Client: The target is a methyltransferase domain-containing protein from Niveispirillum, possibly just one domain of it.

Target sequence: MSDRGKTFLDVYKSGEWGTNGEEFCSGTGSHDPTVVNCYIRGVGTFLDSLPQKPNVVDFGCGDFNVGSRLRDLCGRYIACDIVPELIAFNQRKFAGLDVEFRVLNAFEEDVPEGDVLFVRQVLQHMSNADILRLLPKFKRFKYIVFTDHRPVIDQYQPNLDSETGAYTRLQRNSALSLTTYPFYLQPRHSYTLGAVFSEGGMIVTTLFQMH

Starting minibinder sequence: MSKNLYEFLKKYLKDPEEAEKFVEEQAENFDLTDEELEKVYEKAKKIYKKMVKKYKKENGGDDDDDDDSKAIKKYGFDSVQDVIIYAIARVKLQ

Predicted starting complex, target first:
């Protein structure tokens, strides 16, 4: 298991993201009905707008509580995470659901092909250097559905760096902006699918149409 | 409904139906009254103007309306809708 995989496994085992009586829990952002329903509504509406059910890659699928609710709106669904024990847990829990669960270290291998990439509350836990290494692999998707947690203050400087791990940039009053320095993602179109208040901040889901 | 917020967003989205749908969705998502929508408009406009003014001061003062989108991107906003979402948060959490 990679060093980054061990870092996130230790977060799950310590319960730092909370517990719900299950072996793995991705925390309040994946289990609070207000947060989850807002996400499902916005992303679901987008998926329904497409001429065919898209093939989806769910990058950093976590405990799959949220992703499982979108399954029926998708074609092929590949759910990836860097933590092997989490993937094994999901394979058992969701055995009856037509989802391919895959252990993926995107720093060492390519992200699987698909039409739509889900990146829900994943990059906010990664350093700027790690994000810079991942973005070229994400840009190959026609659509990226990006969800992050932002501070609610008058003004903040985006993209202040953070260590890869359990925490986000919120403690520094910062958040990710993928289209600005140093990332400079260049989508053809951007659209906000939804937003909701949570834990003193705002969780926002943005659709990037890349090509 | 706040027509001012709709007209503000329509200027930048080009598609009137997208602007209308976005305003309606956010009013429902955040339980915004018409009075609150007007406050959101005023806050969003103020944020946007401040960023444009700062950007032009730092970068030589271009007059082009399309340059305004460059200003918001420099300060971490992906779109005008992001500015509006931030303004909503400020109105509801004040």
């Amino acid at each position: 298991m990679s060093d980054r995989g061990k870092t996130f496994l230790d977060v799950y085992k310590s319960g730092e993201w909370g517990t719900n009586g299950e072996e793995f829990c991705s925390g309040t952002g994946s289990h609070d009905p207000t947060v989850v329903n807002c996400y499902i509504r916005g992303v679901g509406t987008f998926l329904d707008s497409l001429p065919q059910k898209p093939n989806v890659v769910d990058f950093g699928c976590g405990d799959f509580n949220v992703g499982s609710r979108l399954r029926d709106l998708c074609g092929r669904y590949i759910a990836c995470d860097i933590v092997p024990e989490l993937i094994a847990f999901n394979q058992r829990k969701f055995a009856g659901l037509d989802v391919e669960f895959r252990v993926l270290n995107a720093f060492e291998e390519d992200v699987p092909e698909g039409d739509v990439l889900f990146v829900r509350q994943v990059l906010q836990h990664m350093s700027n250097a790690d994000i810079l290494r991942l973005l070229p692999k994400f840009k190959r998707f026609k659509y990226i559905v990006f969800t992050d947690h932002r501070p609610v203050i008058d003004q903040y400087q985006p993209n202040l760096d953070s260590e890869t791990g359990a925490y986000t940039r919120l403690q520094r009053n910062s958040a990710l902006s993928l289209t600005t320095y140093p990332f400079y993602l260049q989508p053809r179109h951007s659209y906000t699918l939804g937003a909701v208040f949570s834990e003193g901040g705002m969780i926002v889901t943005t659709l990037f149409q890349m090509h | 409904m706040s027509k001012n917020l709709y007209e503000f967003l329509k200027k930048y989205l080009k598609d009137p139906e997208e602007a209308e749908k976005f305003v309606e969705e956010q009013a429902e998502n955040f339980d915004l009254t018409d009075e609150e929508l007007e406050k959101v408009y005023e806050k969003a406009k103020k944020i946007y103007k401040k960023m444009v003014k700062k950007y032009k001061k730092e970068n030589g003062g271009d007059d082009d309306d399309d340059d305004d989108s460059k200003a918001i991107k420099k300060y971490g906003f992906d779109s005008v809708q992001d500015v509006i979402i931030y303004a909503i948060a400020r109105v509801k959490l004040q």

Consultant: All structures and binding effects here are computed estimates, untested by experiment.

Client: Does the binder's S79N variant lose affinity for the target?

Consultant: No, it is predicted to gain a great deal. The starting design has no reliable placement, whereas N79, in a binder loop, hydrogen-bonds to the target's strand residues S190 and T192. Asparagine reaches farther than serine and can both donate and accept hydrogen bonds, which probably helps it anchor between these hydroxyl-bearing residues. This variant becomes the reference, the design that further swaps build on and are compared with.

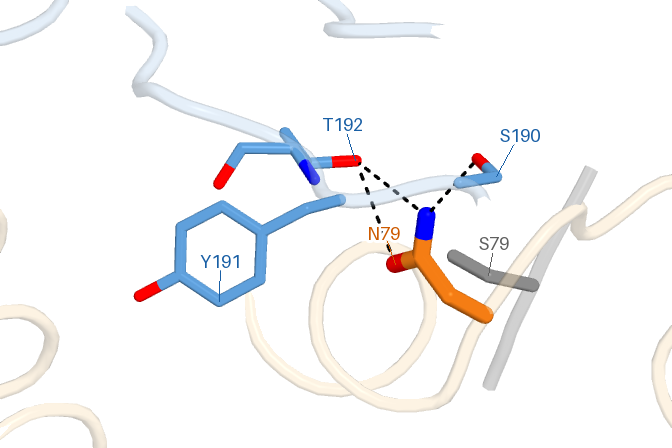
S79N beside target S190, Y191 and T192, with the old side chain gray, the new one orange and target residues blue. The close-ups each come from a single predicted structure, whose polar contacts are dashed; some don't hold up in repeat predictions, and the text doesn't count them.

Client: Would F22Y+N79L+L93Q disrupt binding?

Consultant: Yes, predicted binding is badly disrupted, with no dependable pose left. Leucine cannot make N79's hydrogen bonds, and glutamine puts a polar group where L93 meets target V152 and F197. F22 only grazes target Y191 and T192 in the reference. Losing N79 is a natural suspect, but the swaps are not separated.

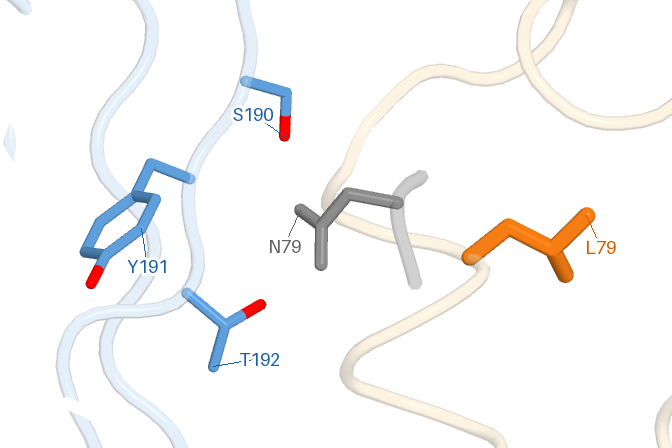
N79L with target S190, Y191 and T192.

Client: Is F30L+R90K going to bind worse?

Consultant: Yes, worse in the model. F30, in binder helix 2, lies against target A195, V196, F197 and M202; the smaller leucine no longer reaches M202. Binder A89 also loses target F197, while K90 keeps R90's salt bridge to target D154. Poorer filling of the hydrophobic patch may be the cost, though the lysine could contribute.

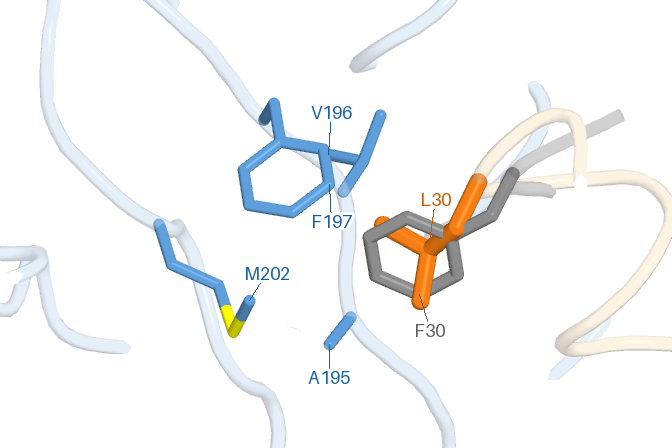
F30L with target A195, V196, F197 and M202.

Client: Does Q26L lose affinity?

Consultant: Yes, the prediction is a loss. Q26, also in helix 2, hydrogen-bonds to the backbone of target A195, while leucine finds no lasting partner. Some contacts form elsewhere, but the salt bridge from binder E28 to target R41 goes. This edge of the target's strand seems to need a polar side chain.

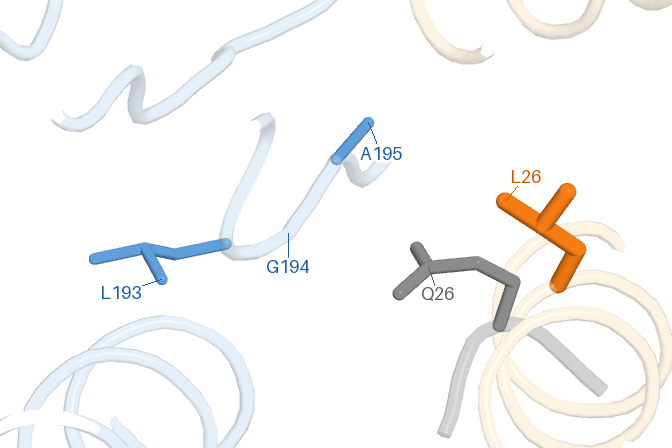
Q26L with target L193, G194 and A195.

Client: Would I85V+L93Q disrupt binding?

Consultant: Yes, severely: the model cannot place this binder with any certainty. Both positions are in helix 5, where I85 touches target A195 and M202, and L93 touches target V152 and F197. Shortening one and making the other polar plausibly weakens the hydrophobic face. L93Q has now appeared twice with this result, but never alone.

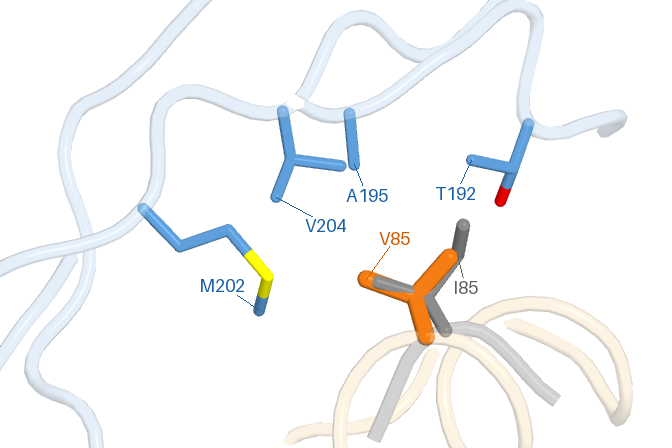
I85V with target T192, A195, M202 and V204.

Client: Is A89L going to bind worse?

Consultant: Yes, it is expected to be worse. In the reference, A89 in helix 5 sits against target F197. The variant docks differently, with L89 against target T45, F46 and S49. I infer that the original arrangement has too little room for leucine.

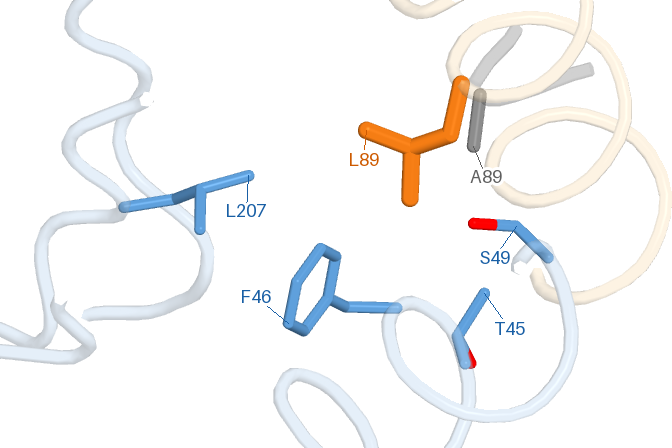
A89L with target T45, F46, S49 and L207.

Client: Does N29T+D78S lose affinity?

Consultant: Yes, the computed loss is large, and no convincing complex emerges. N29 in helix 2 touches target C38 and hydrogen-bonds to target R41 and the A195 backbone. D78 in the loop hydrogen-bonds to target T179. Both replacements are polar but may be too short to reach those partners.

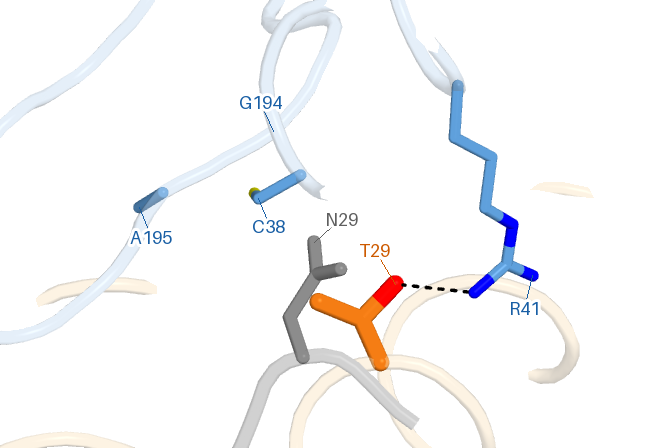
N29T with target C38, R41, G194 and A195.

Client: Would F22Y+Q81I disrupt binding?

Consultant: Yes, predicted binding falls sharply, and the placement becomes uncertain. F22 skims target Y191 and T192, and Q81 in helix 5 rests against Y191. An added hydroxyl or a branched side chain might fit poorly there, but these modest contacts do not explain so large a drop.

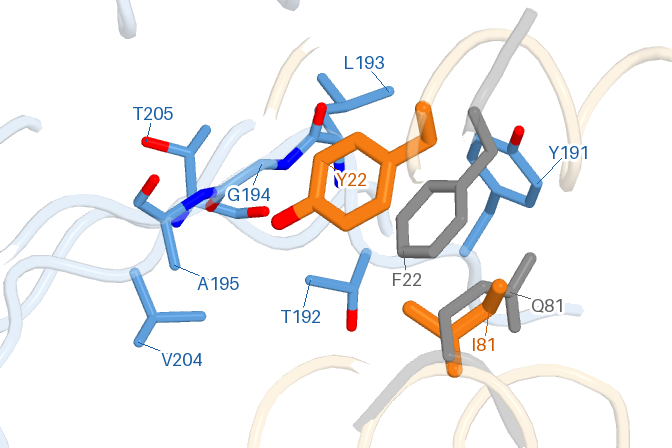
F22Y+Q81I with target Y191, T192, L193, G194 and A195.

Client: Is F30Y+A89Y going to bind worse?

Consultant: Yes, far worse by prediction, with no trustworthy pose. F30 and A89 both meet target F197. One swap adds a hydroxyl at a hydrophobic patch, and the other replaces a methyl with a large ring. Crowding would agree with A89L, although either tyrosine could be responsible.

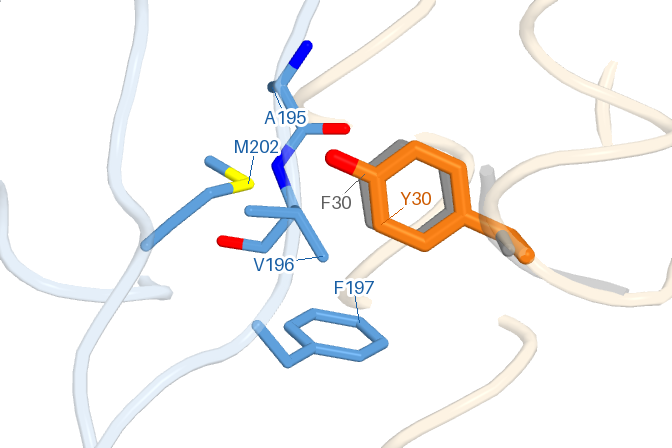
F30Y with target A195, V196, F197 and M202.

Client: Does E18F+K54Q+D64S lose affinity?

Consultant: No, it gains modelled affinity. E18 in helix 2 only brushes target Y191, whereas F18 lies against target T45, Y191 and L193, and binder F22 now reaches L193 too. A ring suits that largely nonpolar surface. Positions 54 and 64 have no persistent target contact before or after, but I cannot credit F18 alone. All three swaps enter the reference.

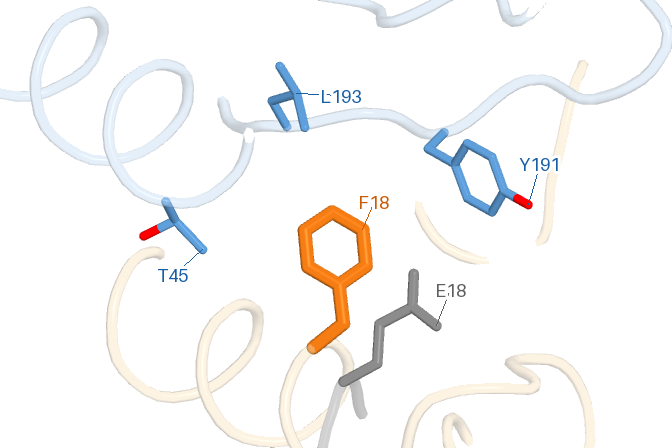
E18F with target T45, Y191 and L193.

Client: Would F18L+I85Y+Y86H disrupt binding?

Consultant: Yes, the predicted disruption is large, and the binder shifts. Of F18's target partners, L18 keeps only Y191. Y85 picks up target T192 and G194 but loses M202. H86 trades Y86's hydrogen bond to target D154 for one to the I153 backbone. The bulkier residue at 85 may displace helix 5, though nothing isolates it.

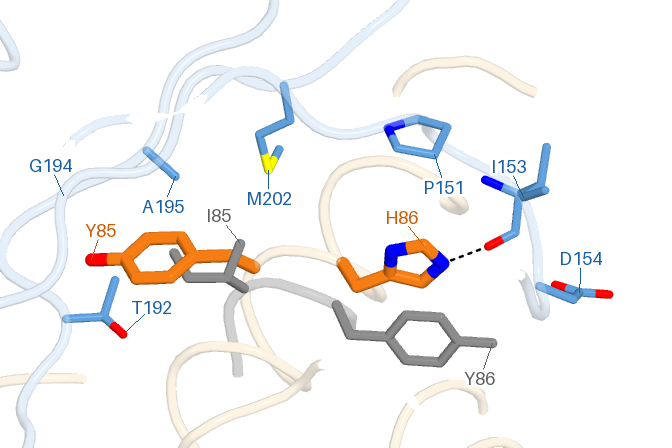
I85Y+Y86H with target I153, D154, T192, G194, A195 and M202.

Client: Is F22L+Q81R going to bind worse?

Consultant: Yes, much worse in the model. L22 keeps F22's contact with target L193 and adds T45. R81 leaves Q81's partner, target T192, for Y191 and a hydrogen bond to the S190 backbone. But the binder moves, separating its L13, F18 and E25 from target Y191, L193 and R41, respectively. The local gains apparently do not repay those losses.

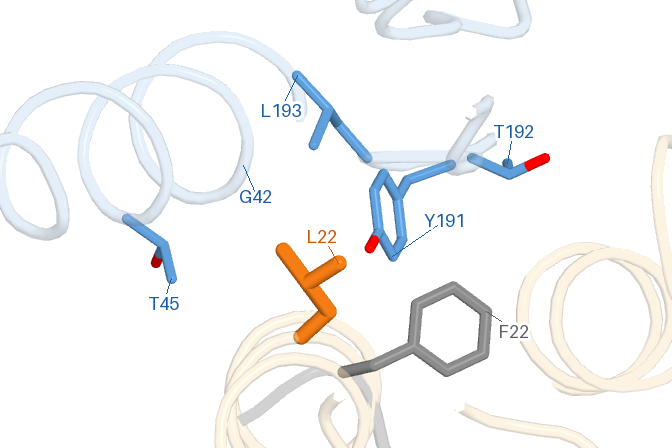
F22L with target G42, T45, Y191, T192 and L193.

Client: Does I85M+Y86L lose affinity?

Consultant: Yes, a large loss is predicted. M85 keeps I85's contacts with target A195 and M202. L86 touches target V152, I153 and D154 but cannot make Y86's hydrogen bond to D154. Binder L13 and F18 also lose contacts. The missing hydroxyl or the more flexible methionine may unsettle the wider fit.

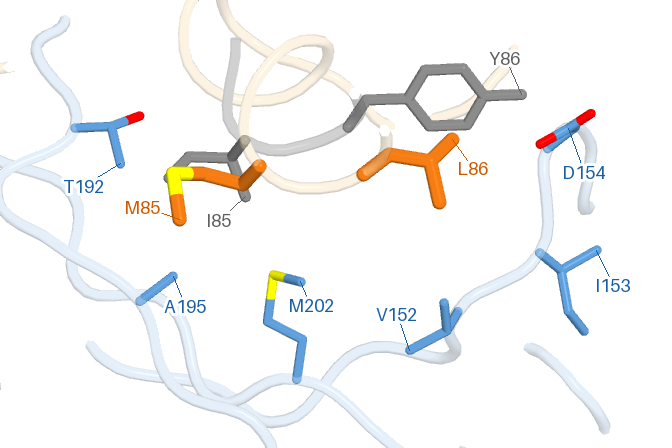
I85M+Y86L with target V152, I153, D154, A195 and M202.

Client: Would L13F+E25Y+Q26M disrupt binding?

Consultant: Yes, heavily, as modelled, and no credible pose remains. In the reference, L13 in helix 1 touches target Y191, while E25 lies along target R41 and hydrogen-bonds to T45. The swaps enlarge the first and remove the second's negative charge. Methionine, like leucine earlier, cannot replace Q26's bond to the target backbone, which likely accounts for part of the damage.

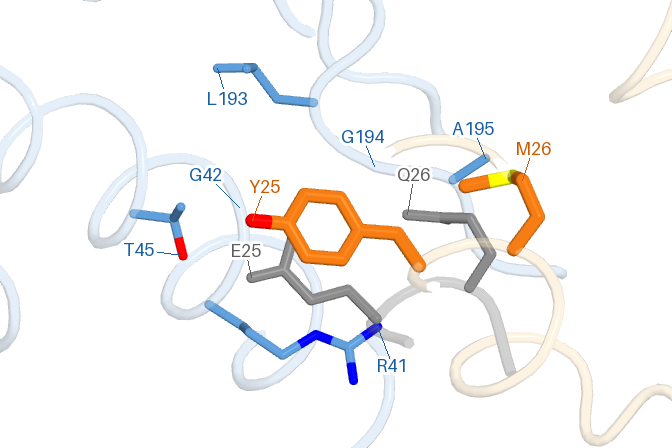
E25Y+Q26M with target R41, T45, L193, G194 and A195.

Client: Is F18L alone going to bind worse?

Consultant: No, it is predicted to bind about equally, and the reference keeps F18. L18 holds none of the ring's contacts with target T45, Y191 and L193, so they seem dispensable. The earlier gain may owe more to removing glutamate, or to K54Q and D64S. This also points to positions 85 and 86 as the trouble in F18L+I85Y+Y86H.

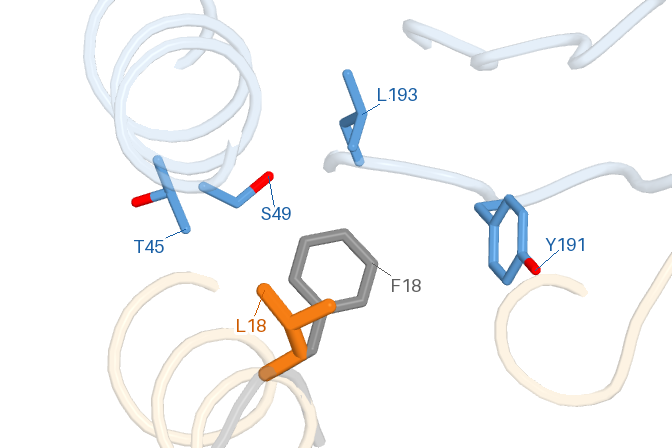
F18L with target T45, S49, Y191 and L193.

Client: Does I47L+K73Y lose affinity?

Consultant: No, predicted affinity rises, and this becomes the reference. Neither position 47 in helix 3 nor position 73 in helix 4 has a sustained target contact, before or after. Contacts therefore do not explain the gain; an effect on the binder's own fold is only a guess.

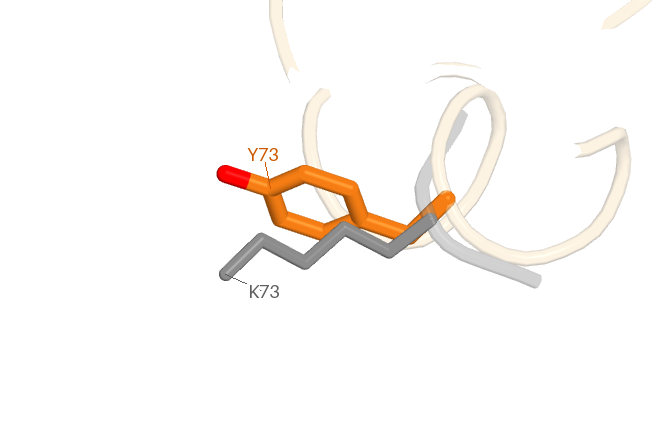
K73Y, with no target residue near enough to draw.

Client: Would D78S alone disrupt binding?

Consultant: Yes, it weakens computed binding. D78 hydrogen-bonds to target T179, whereas serine just brushes target S190. Aspartate's reach and charge probably suit the threonine hydroxyl better. The swap may thus explain part of the N29T+D78S result, though the reference has changed since then.

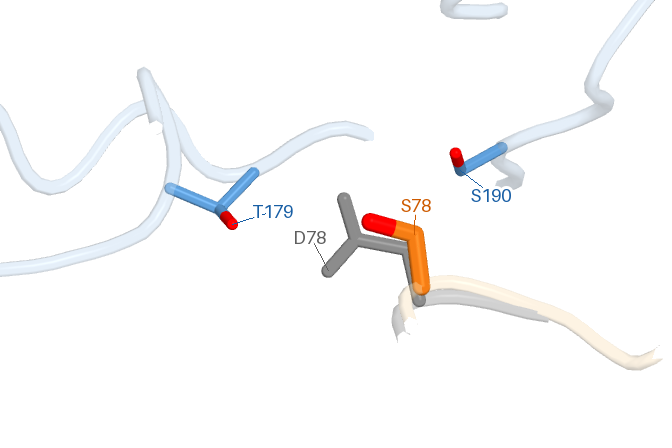
D78S with target T179 and S190.

Client: Is D68Y+Y75F going to bind worse?

Consultant: Yes, it is expected to be far worse. Both positions are in helix 4, with no regular target contact in either design. Yet the binder shifts: its L93 gains target I153 and D154, while its L13 loses target Y191 and its F18 and K21 lose T45. The effect looks indirect, and its cause is unclear.

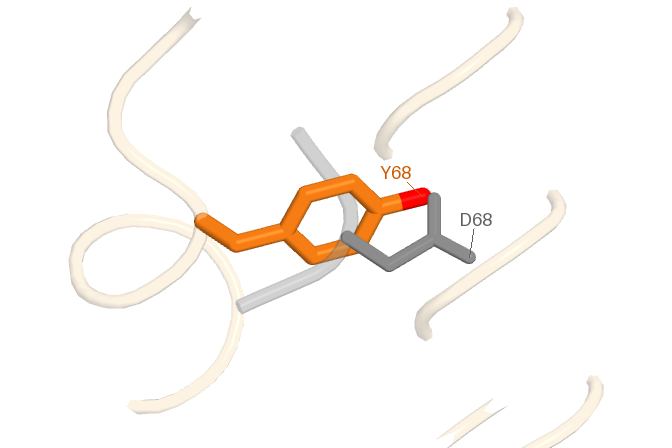
D68Y, with no target residue near enough to draw.

Client: Which design is best overall?

Consultant: The one carrying E18F+I47L+K54Q+D64S+K73Y+S79N. It is predicted to bind far better than the start, with a confidently modelled interface.

Final sequence: MSKNLYEFLKKYLKDPEFAEKFVEEQAENFDLTDEELEKVYEKAKKLYKKMVKQYKKENGGDDSDDDDSKAIYKYGFDNVQDVIIYAIARVKLQ

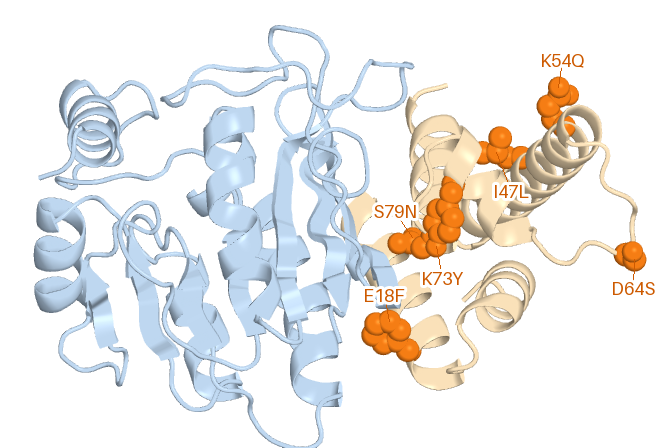
The final complex, with the target pale blue, the binder pale orange and side chains that differ from the start as orange spheres.

Client: What does this target want from a binder?

Consultant: The predictions favor polar anchors around a closely fitted hydrophobic patch. Single swaps give the clearest support: asparagine at binder 79 for target S190 and T192, aspartate at 78 for T179, and glutamine at 26 for the L193 and A195 backbone. Binder E25 and N29 add hydrogen bonds to target T45 and R41, respectively, and binder D82 forms a salt bridge with target R150.

Against target V152, A195, V196, F197 and M202, the models favor binder F30, I85 and L93, with a small alanine at 89. Binder F22, Q81 and Y86 also look worth keeping, though among all these only position 89 is tested alone. Position 18 accepts phenylalanine or leucine.

The predictions argue against shortening the polar anchors or making them nonpolar, adding bulk at 89, or putting polar groups into the hydrophobic patch. They also caution against treating distant positions as free to change, since swaps there can move predicted binding either way.